# Fitting a nanobody to an MmcQ/YjbR family protein

This site on an MmcQ/YjbR family DNA-binding protein poses a mixed chemical problem. Acidic side chains, which are costly to strip of water, lie among hydrophobic ones and stretches of accessible backbone. A binder has to cover such a surface without leaving buried polar groups short of partners.

Target sequence: MATTWADVDELAGRLPGAEARVAHEGSPAWHAGRHTFARLRWDDDGRELVQVWTGEMDTEPALADRRDTFVRIDTFRYRVTMWARLDRLDRSELAELLLESYDIRGGRRRRGTTGLDDLLR

Starting nanobody: QVQLVESGGGLVQAGGSLRLSCAASGRTSGIVNTAWFRQAPGKEREFVAAVLRSGYTYYADSVKGRFTISRDNAKNTVFLQMNSLKPEDTAVYYCAALDPPRGGDFPPENYYWGQGTQVTVSS

In silico complex, binder last:
């Protein structure tokens, strides 16, 4: 099943201490404390994309396999984020991306034993 | 290239309702994500509500529960239903087509903006 930003809200909202915010410019995001871990983007056709932080293991070979889903952000300052088309993810994939990004952005200390199974319940 | 025309503003007493429209014309292909912003005198422009291609909607906290954004896909028109209006809602309301950012954040100068419509809520 394709996902939308509503699925991001549902899954991210289950992460301890996660807070939804809307930037002054109108972009919604999810925060772990002061750090963003998921941010809404869109492509030229207006399709929803989620921007997430990823580990170095999400490098070029993985992106090459799924370039219709994942967009490399070479010009982005950190090179550790990517944008994923929400309409090309299922909920399980989205939950994995959100949990990893949350952990990278400092949420790991907050989540205790909350894991993927808790997000997908 | 994209032209956005707001309408439906006016004067209304506190507690009243108004419905704003944002009609898009010109080269609107692929531009479906739409938001409303507002600017009161002496204040910075602020986000009000948005509707995305998927139909997902979201709102500023100050208007949640009172305002409803919707889209008529057939007419390429977005509406903002404003209920339970307060004097604090007095502002020029702008619609914006949320064009994709290039290599960065959502710089609002890259959006396509309408000319604005005045909403005045008297006490």
């Amino acid at each position: 099943m394709a996902t939308t930003w509503a699925d991001v809200d549902e899954l991210a909202g289950r992460l301890p201490g996660a807070e939804a915010r809307v930037a002054h410019e109108g972009s919604p995001a999810w925060h772990a404390g002061r750090h963003t871990f998921a941010r809404l983007r869109w492509d030229d056709d207006g399709r929803e994309l989620v921007q997430v932080w990823t580990g170095e293991m999400d490098t070029e070979p993985a992106l090459a396999d799924r370039r219709d889903t994942f967009v490399r952000i070479d010009t982005f300052r950190y090179r550790v984020t990517m944008w994923a088309r929400l309409d090309r993810l299922d909920r399980s994939e989205l939950a994995e991306l959100l949990l990893e990004s949350y952990d990278i952005r400092g949420g790991r200390r907050r989540r205790g034993t909350t894991g993927l199974d808790d997000l997908l319940r | 290239q994209v032209q956005l025309v707001e309408s439906g503003g006016g004067l209304v007493q506190a507690g009243g309702s108004l419905r704003l429209s944002c009609a898009a014309s010109g080269r609107t292909s692929g531009i479906v994500n739409t938001a409303w912003f507002r600017q009161a005198p002496g204040k910075e422009r602020e986000f009000v509500a948005a509707v995305l291609r998927s139909g997902y909607t979201y709102y500023a906290d100050s208007v949640k529960g009172r305002f409803t954004i919707s889209r008529d896909n057939a007419k390429n028109t977005v509406f903002l239903q404003m209920n339970s209006l307060k004097p604090e809602d007095t502002a020029v309301y702008y619609c914006a087509a949320l064009d994709p950012p290039r290599g960065g954040d959502f710089p609002p100068e890259n959006y396509y903006w309408g000319q604005g419509t005045q909403v005045t809520v008297s006490s």

All structures and outcomes were computed rather than measured, with each effect judged by comparing modelled interfaces. Every variant was made from, and compared with, the best design so far, called the template. Numbering runs sequentially along each chain and follows no antibody scheme.

## CDR2 and the target's strands

Y58L in CDR2, together with F106Y in CDR3, gave a far lower predicted affinity. The binder's Y58 had rested against target V22, G26 and P28 and hydrogen-bonded to the G26 backbone, while its F106 lay against target R41. The variant could not be placed reliably on the target. Leucine lacks tyrosine's ring and hydroxyl, a plausible cause, although the edits were not tested separately.

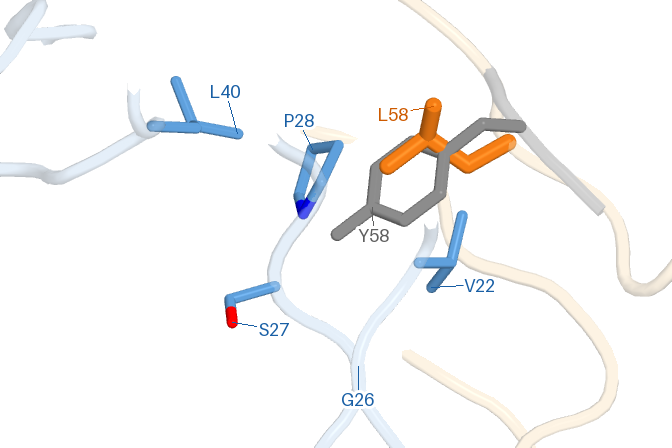
Y58L is overlaid on the template's pose near target V22, G26 and P28, with the old side chain gray, the new one orange and target residues blue. In every panel, a dashed line is a polar contact in that particular model; only those that persist from model to model count as bonds in the text.

With S54D in CDR2, predicted affinity fell sharply. Serine had touched target T4 and hydrogen-bonded to target E48, and no trustworthy pose emerged for the aspartate variant. Swapping a hydroxyl donor for a carboxylate probably turned a favorable pairing into repulsion. The starting design remained the template.

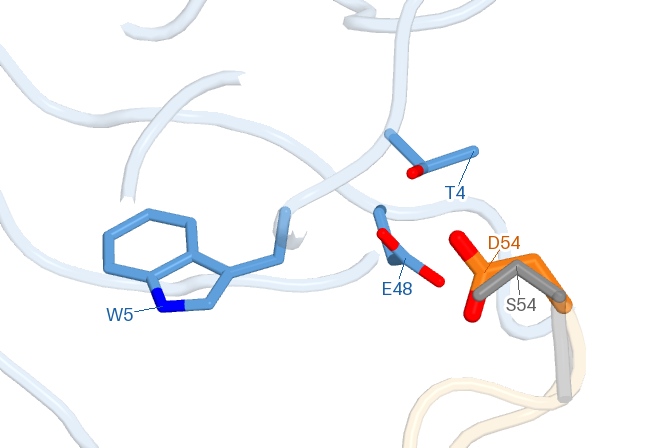
S54D is laid onto the template's pose beside target T4, W5 and E48.

## CDR1 and CDR3 around the target's W42

G30S in CDR1 raised predicted affinity and was carried forward. Glycine had only grazed target D44, D45 and G46, and serine made no lasting contact. Elsewhere, the binder's V32 settled against target G46, and its S54 backbone gained a hydrogen bond to target E48. Serine permits fewer backbone conformations than glycine, so it may have helped by steadying the loop.

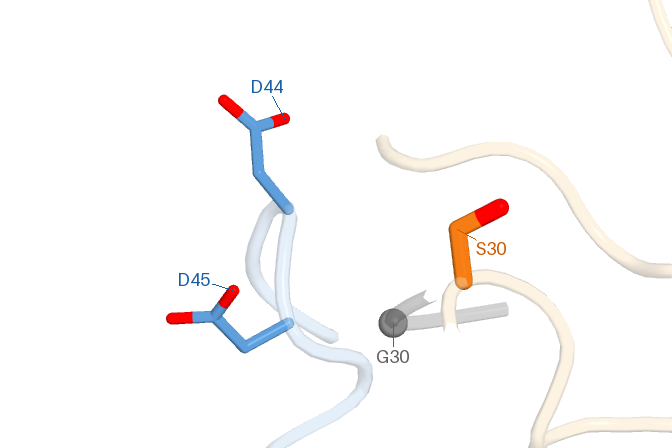
G30S is shown near target D44 and D45.

Predicted affinity was higher with P107S in CDR3, which also entered the template. Neither residue had a persistent target contact, but the surrounding contacts changed. The binder's G104 formed a backbone-to-backbone hydrogen bond with target W42, its F106 reached target G26 and P28, and its P108 left target E25. Removing proline's constraint may have let the loop fit the surface better.

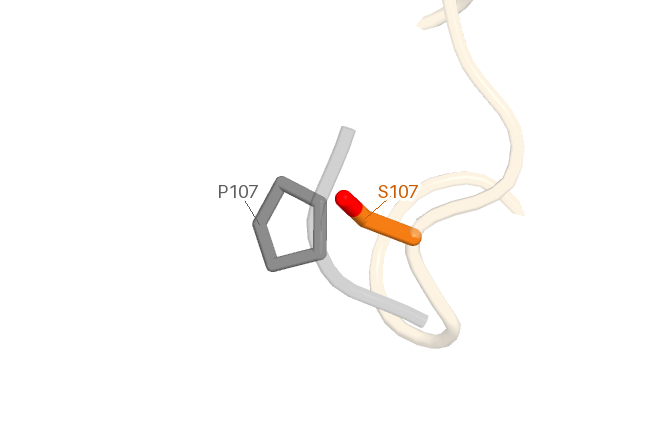
P107S is shown with no target residue close enough to draw.

Pairing N33V in CDR1 with P108E in CDR3 increased predicted affinity, and both edits were kept. Asparagine had hydrogen-bonded to the backbone of target G46, whereas valine leaned on target W42. The proline had been without a steady contact, and glutamate merely brushed target E25. The binder's R53 also lost its hydrogen bond to the target's D45 backbone. A compact hydrophobic group against tryptophan is a reasonable explanation for the gain, but either edit could have contributed.

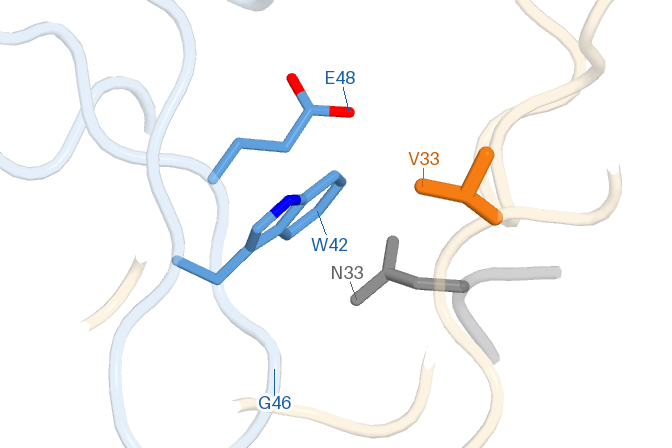
N33V appears with target W42, G46 and E48.

## CDR2 beside the target's E48

L52M in CDR2 left predicted affinity about the same, so the template kept leucine. Leucine lay against target L40 and W42, and methionine preserved those contacts while also reaching target E48. Both side chains seem to satisfy this hydrophobic patch, and the added contact brought no evident benefit.

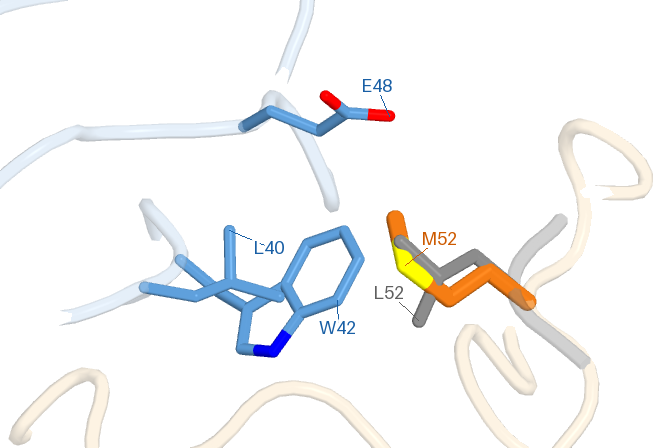
L52M is shown among target L40, W42 and E48.

The variant combining S54D with Y111P in CDR3 had a lower predicted affinity and was set aside. Serine's hydrogen bond to target E48 gave way to a close approach of negative charges, and proline lost the bond that tyrosine had made to the target's E25 backbone. The binder's L52 slipped off target L40, its F106 left target S27 and P28, and its D105 neared the similarly charged target E25. New packing, of binder F37 on target G26 and binder L98 on target W42, apparently did not compensate. Repulsion fits both S54D variants, though Y111P may share the blame here.

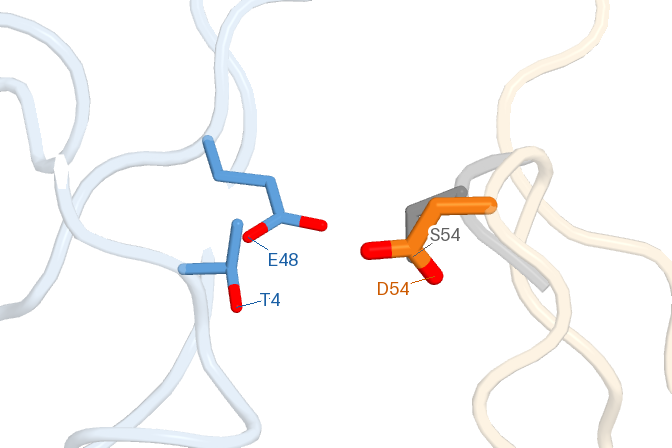
S54D is shown next to target T4 and E48.

## CDR1 along the target's W42 to G46 stretch

V32Y in CDR1 lowered predicted affinity greatly. Like valine, tyrosine touched target W42 and G46, and it added a hydrogen bond to the target's D45 backbone, while the binder's P100 lost contact with target G46. These contacts do not explain so large a drop, although the bigger ring may have crowded neighboring loops.

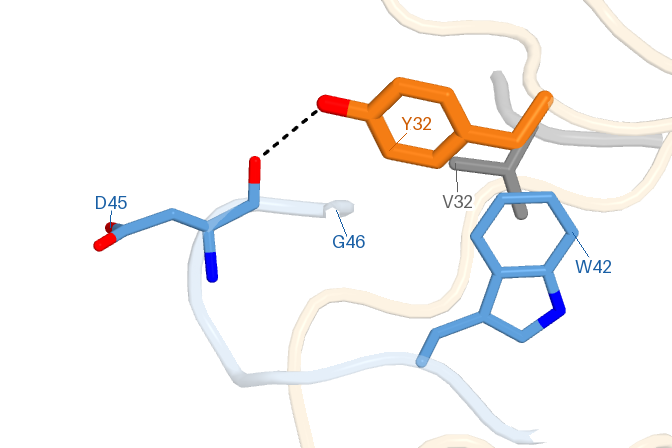
V32Y appears with target W42, D45 and G46.

A much lower predicted affinity followed V33E. Valine had sat against target W42, which glutamate hardly reached, and the backbone hydrogen bond between binder G104 and that tryptophan disappeared. A carboxylate that prefers water is probably a poor partner for a hydrophobic spot in acidic surroundings.

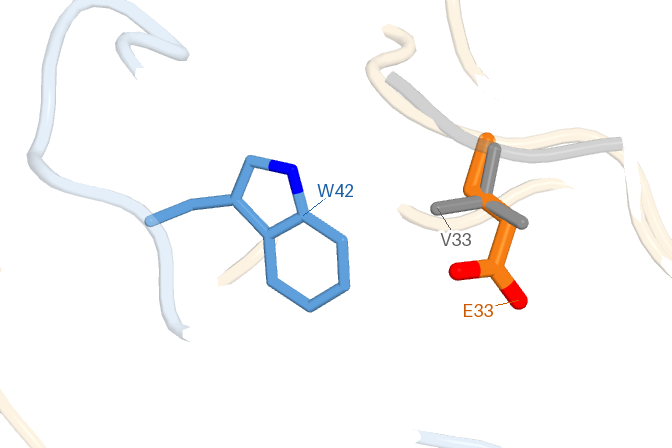
V33E is shown beside target W42.

Making V32W and Y58H together reduced predicted affinity steeply, leaving the template unchanged. Valine had contacted target W42 and G46, and tyrosine had covered target V22 and P28 while bonding to the G26 backbone. The variant's pose was too uncertain to read. Tryptophan may have been too bulky, or histidine too short to replace tyrosine, or both.

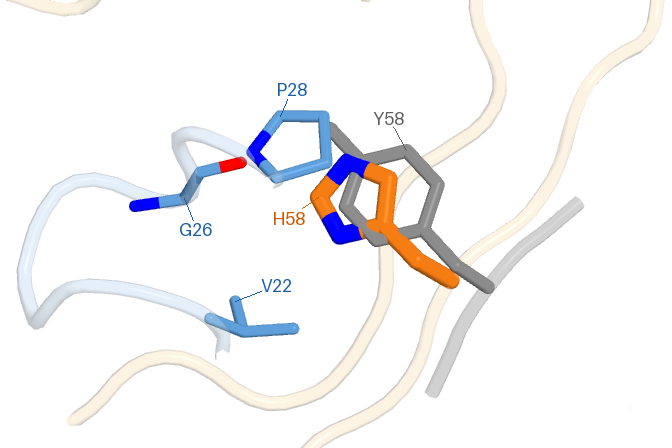
Y58H is shown with target V22, G26 and P28.

## CDR3 near the acidic turn

P100S and P101I, neighbors in CDR3, gave a higher predicted affinity and joined the template. The binder's P100 had rested on target G46, while serine only skimmed the target from W42 to G46. At binder position 101, proline and isoleucine alike scarcely met target D44. Direct contacts do not account for the gain, which may reflect greater backbone freedom at either position.

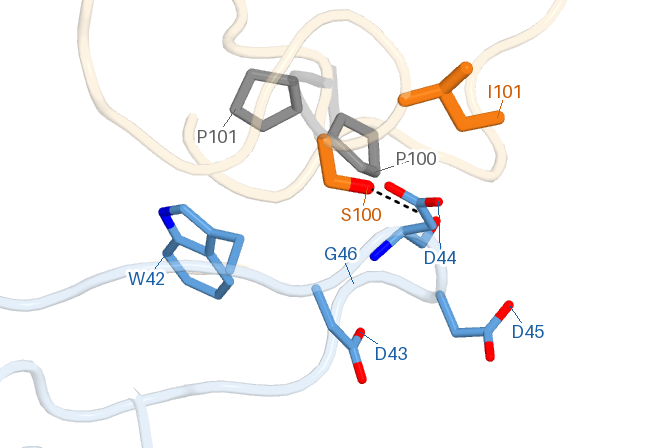
P100S and P101I are shown along target W42 to G46.

Predicted affinity dropped when V33F was combined with the reversion S100P. Phenylalanine contacted target G26 instead of valine's partner, target W42, and the restored proline, like serine, touched the target only faintly. The binder's F106 and E108 gained contact with target E25, but its S54 lost the hydrogen bond to target E48. The ring may not have fitted valine's space, though its effect cannot be separated from the proline's.

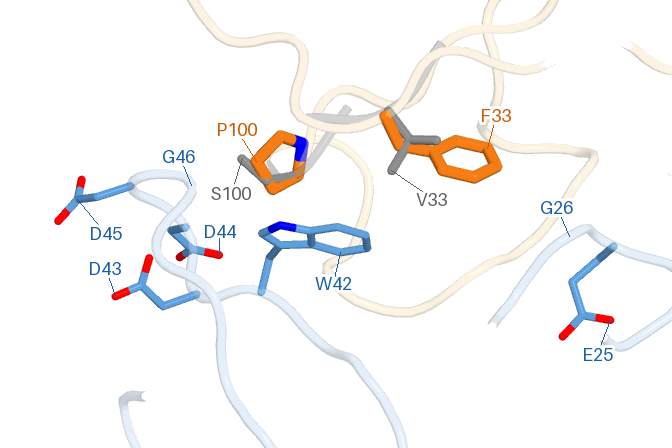
S100P and V33F appear with target E25, G26 and W42 to G46.

## The CDR2 tyrosines

Y58N with D105G in CDR3 made predicted affinity far lower. In the template, Y58 lay over target V22 and P28 and bonded to the G26 backbone, while D105 rested against target R41. No dependable pose was found for the variant. Asparagine lacks tyrosine's reach and broad face, and glycine removes a side chain altogether, so either loss could have mattered.

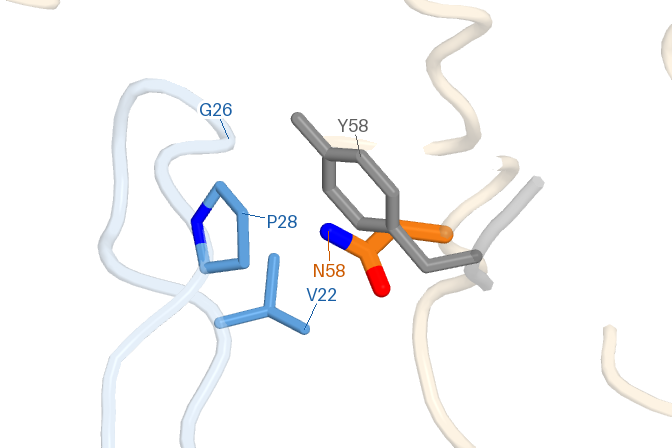
Y58N is shown near target V22, G26 and P28.

For Y56P plus Y111S, predicted affinity was much lower. The binder's Y56 had lain along the target's helical W5, A6 and D9, hydrogen-bonding to D9, and its Y111 had bonded to the target's E25 backbone. The new contacts could not be established. Proline could hardly cover the helix as the ring did, and serine was probably too short to reach tyrosine's partner.

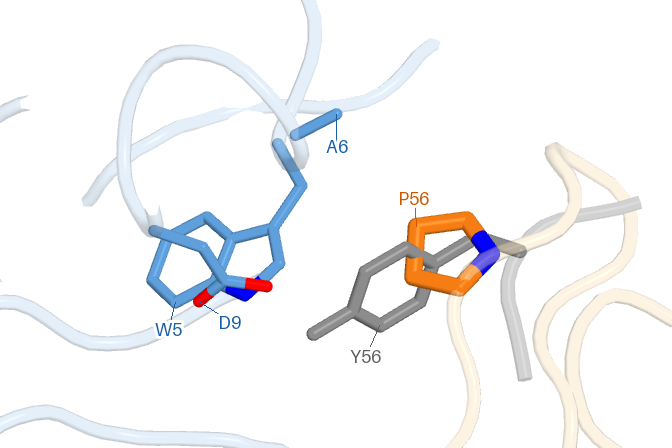
Y56P appears beside target W5, A6 and D9.

L52S and Y56N, both in CDR2, caused a large fall in predicted affinity. Leucine had covered target L40 and W42, and tyrosine had covered target W5, A6 and D9, but the variant had no well-defined binding position. Small polar replacements likely removed useful hydrophobic surface, though each edit's share is unknown.

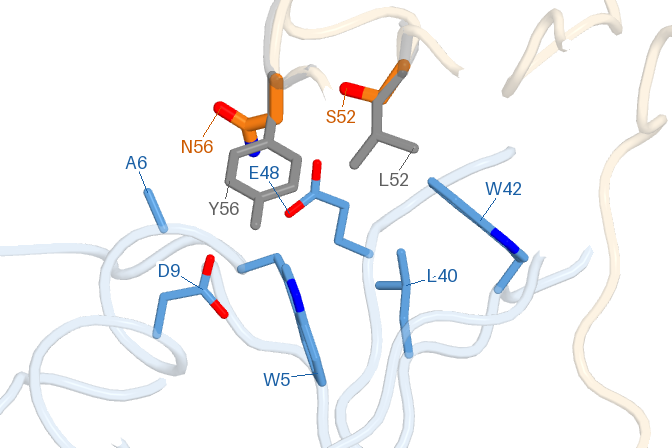
Y56N and L52S are overlaid on the template's pose with target W5, A6, D9, L40, W42 and E48.

## CDR3 facing the target's D44 and D45

S100R sent predicted affinity far lower, and serine was retained. Where serine had made only glancing contact, arginine pressed against target D44, D45 and G46 and hydrogen-bonded to the D44 backbone. A positive charge beside an acidic turn looks attractive, so the contacts leave this result unexplained. Accommodating the long side chain may have cost more than it returned.

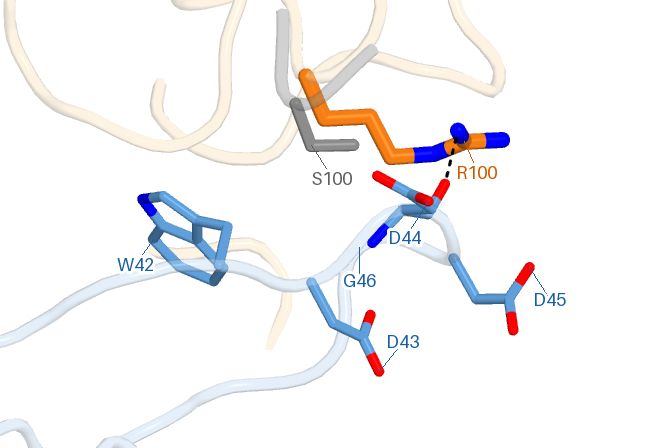
S100R is shown along target W42 to G46.

## The whole interface

The best design carried G30S, N33V, P100S, P101I, P107S and P108E. Its predicted affinity was far higher than that of the starting nanobody, and its interface was modelled with confidence.

Final nanobody: QVQLVESGGGLVQAGGSLRLSCAASGRTSSIVVTAWFRQAPGKEREFVAAVLRSGYTYYADSVKGRFTISRDNAKNTVFLQMNSLKPEDTAVYYCAALDSIRGGDFSEENYYWGQGTQVTVSS

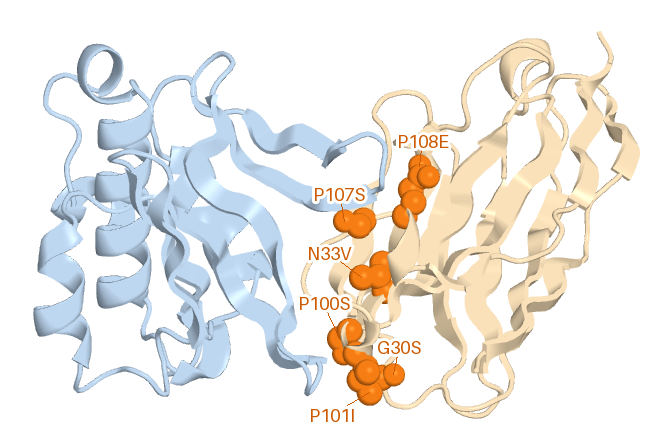
The final complex shows the target in pale blue and the binder in pale orange, with side chains that differ from the start as orange spheres.

The predictions favor modest hydrophobic side chains around the target's W42 and L40: valine at binder positions 32 and 33, and leucine or methionine at 52. They also favor neutral hydrogen-bonding groups, with binder S54 meeting target E48, Y56 meeting target D9, and Y58 and Y111 meeting the target backbone at G26 and E25. The case for each tyrosine is less direct, since each was replaced only alongside another edit.

In CDR3, the favored arrangement had fewer prolines, G104 paired with the target's W42 backbone, D105 against target R41, and the F106 ring spread across target G26, S27, P28, L40 and W42. The binder's framework residues F37 and F47, never edited, added aromatic packing around target V22, E25 and G26.

The predictions argue against acidic side chains at binder positions 33 and 54, large rings at 32 and possibly 33, arginine at 100, and shrinking the contacting tyrosines. Overall, they favor a binder that keeps its aromatic contacts, covers the target's W42 without crowding it, and offers uncharged donors to the acidic groups nearby.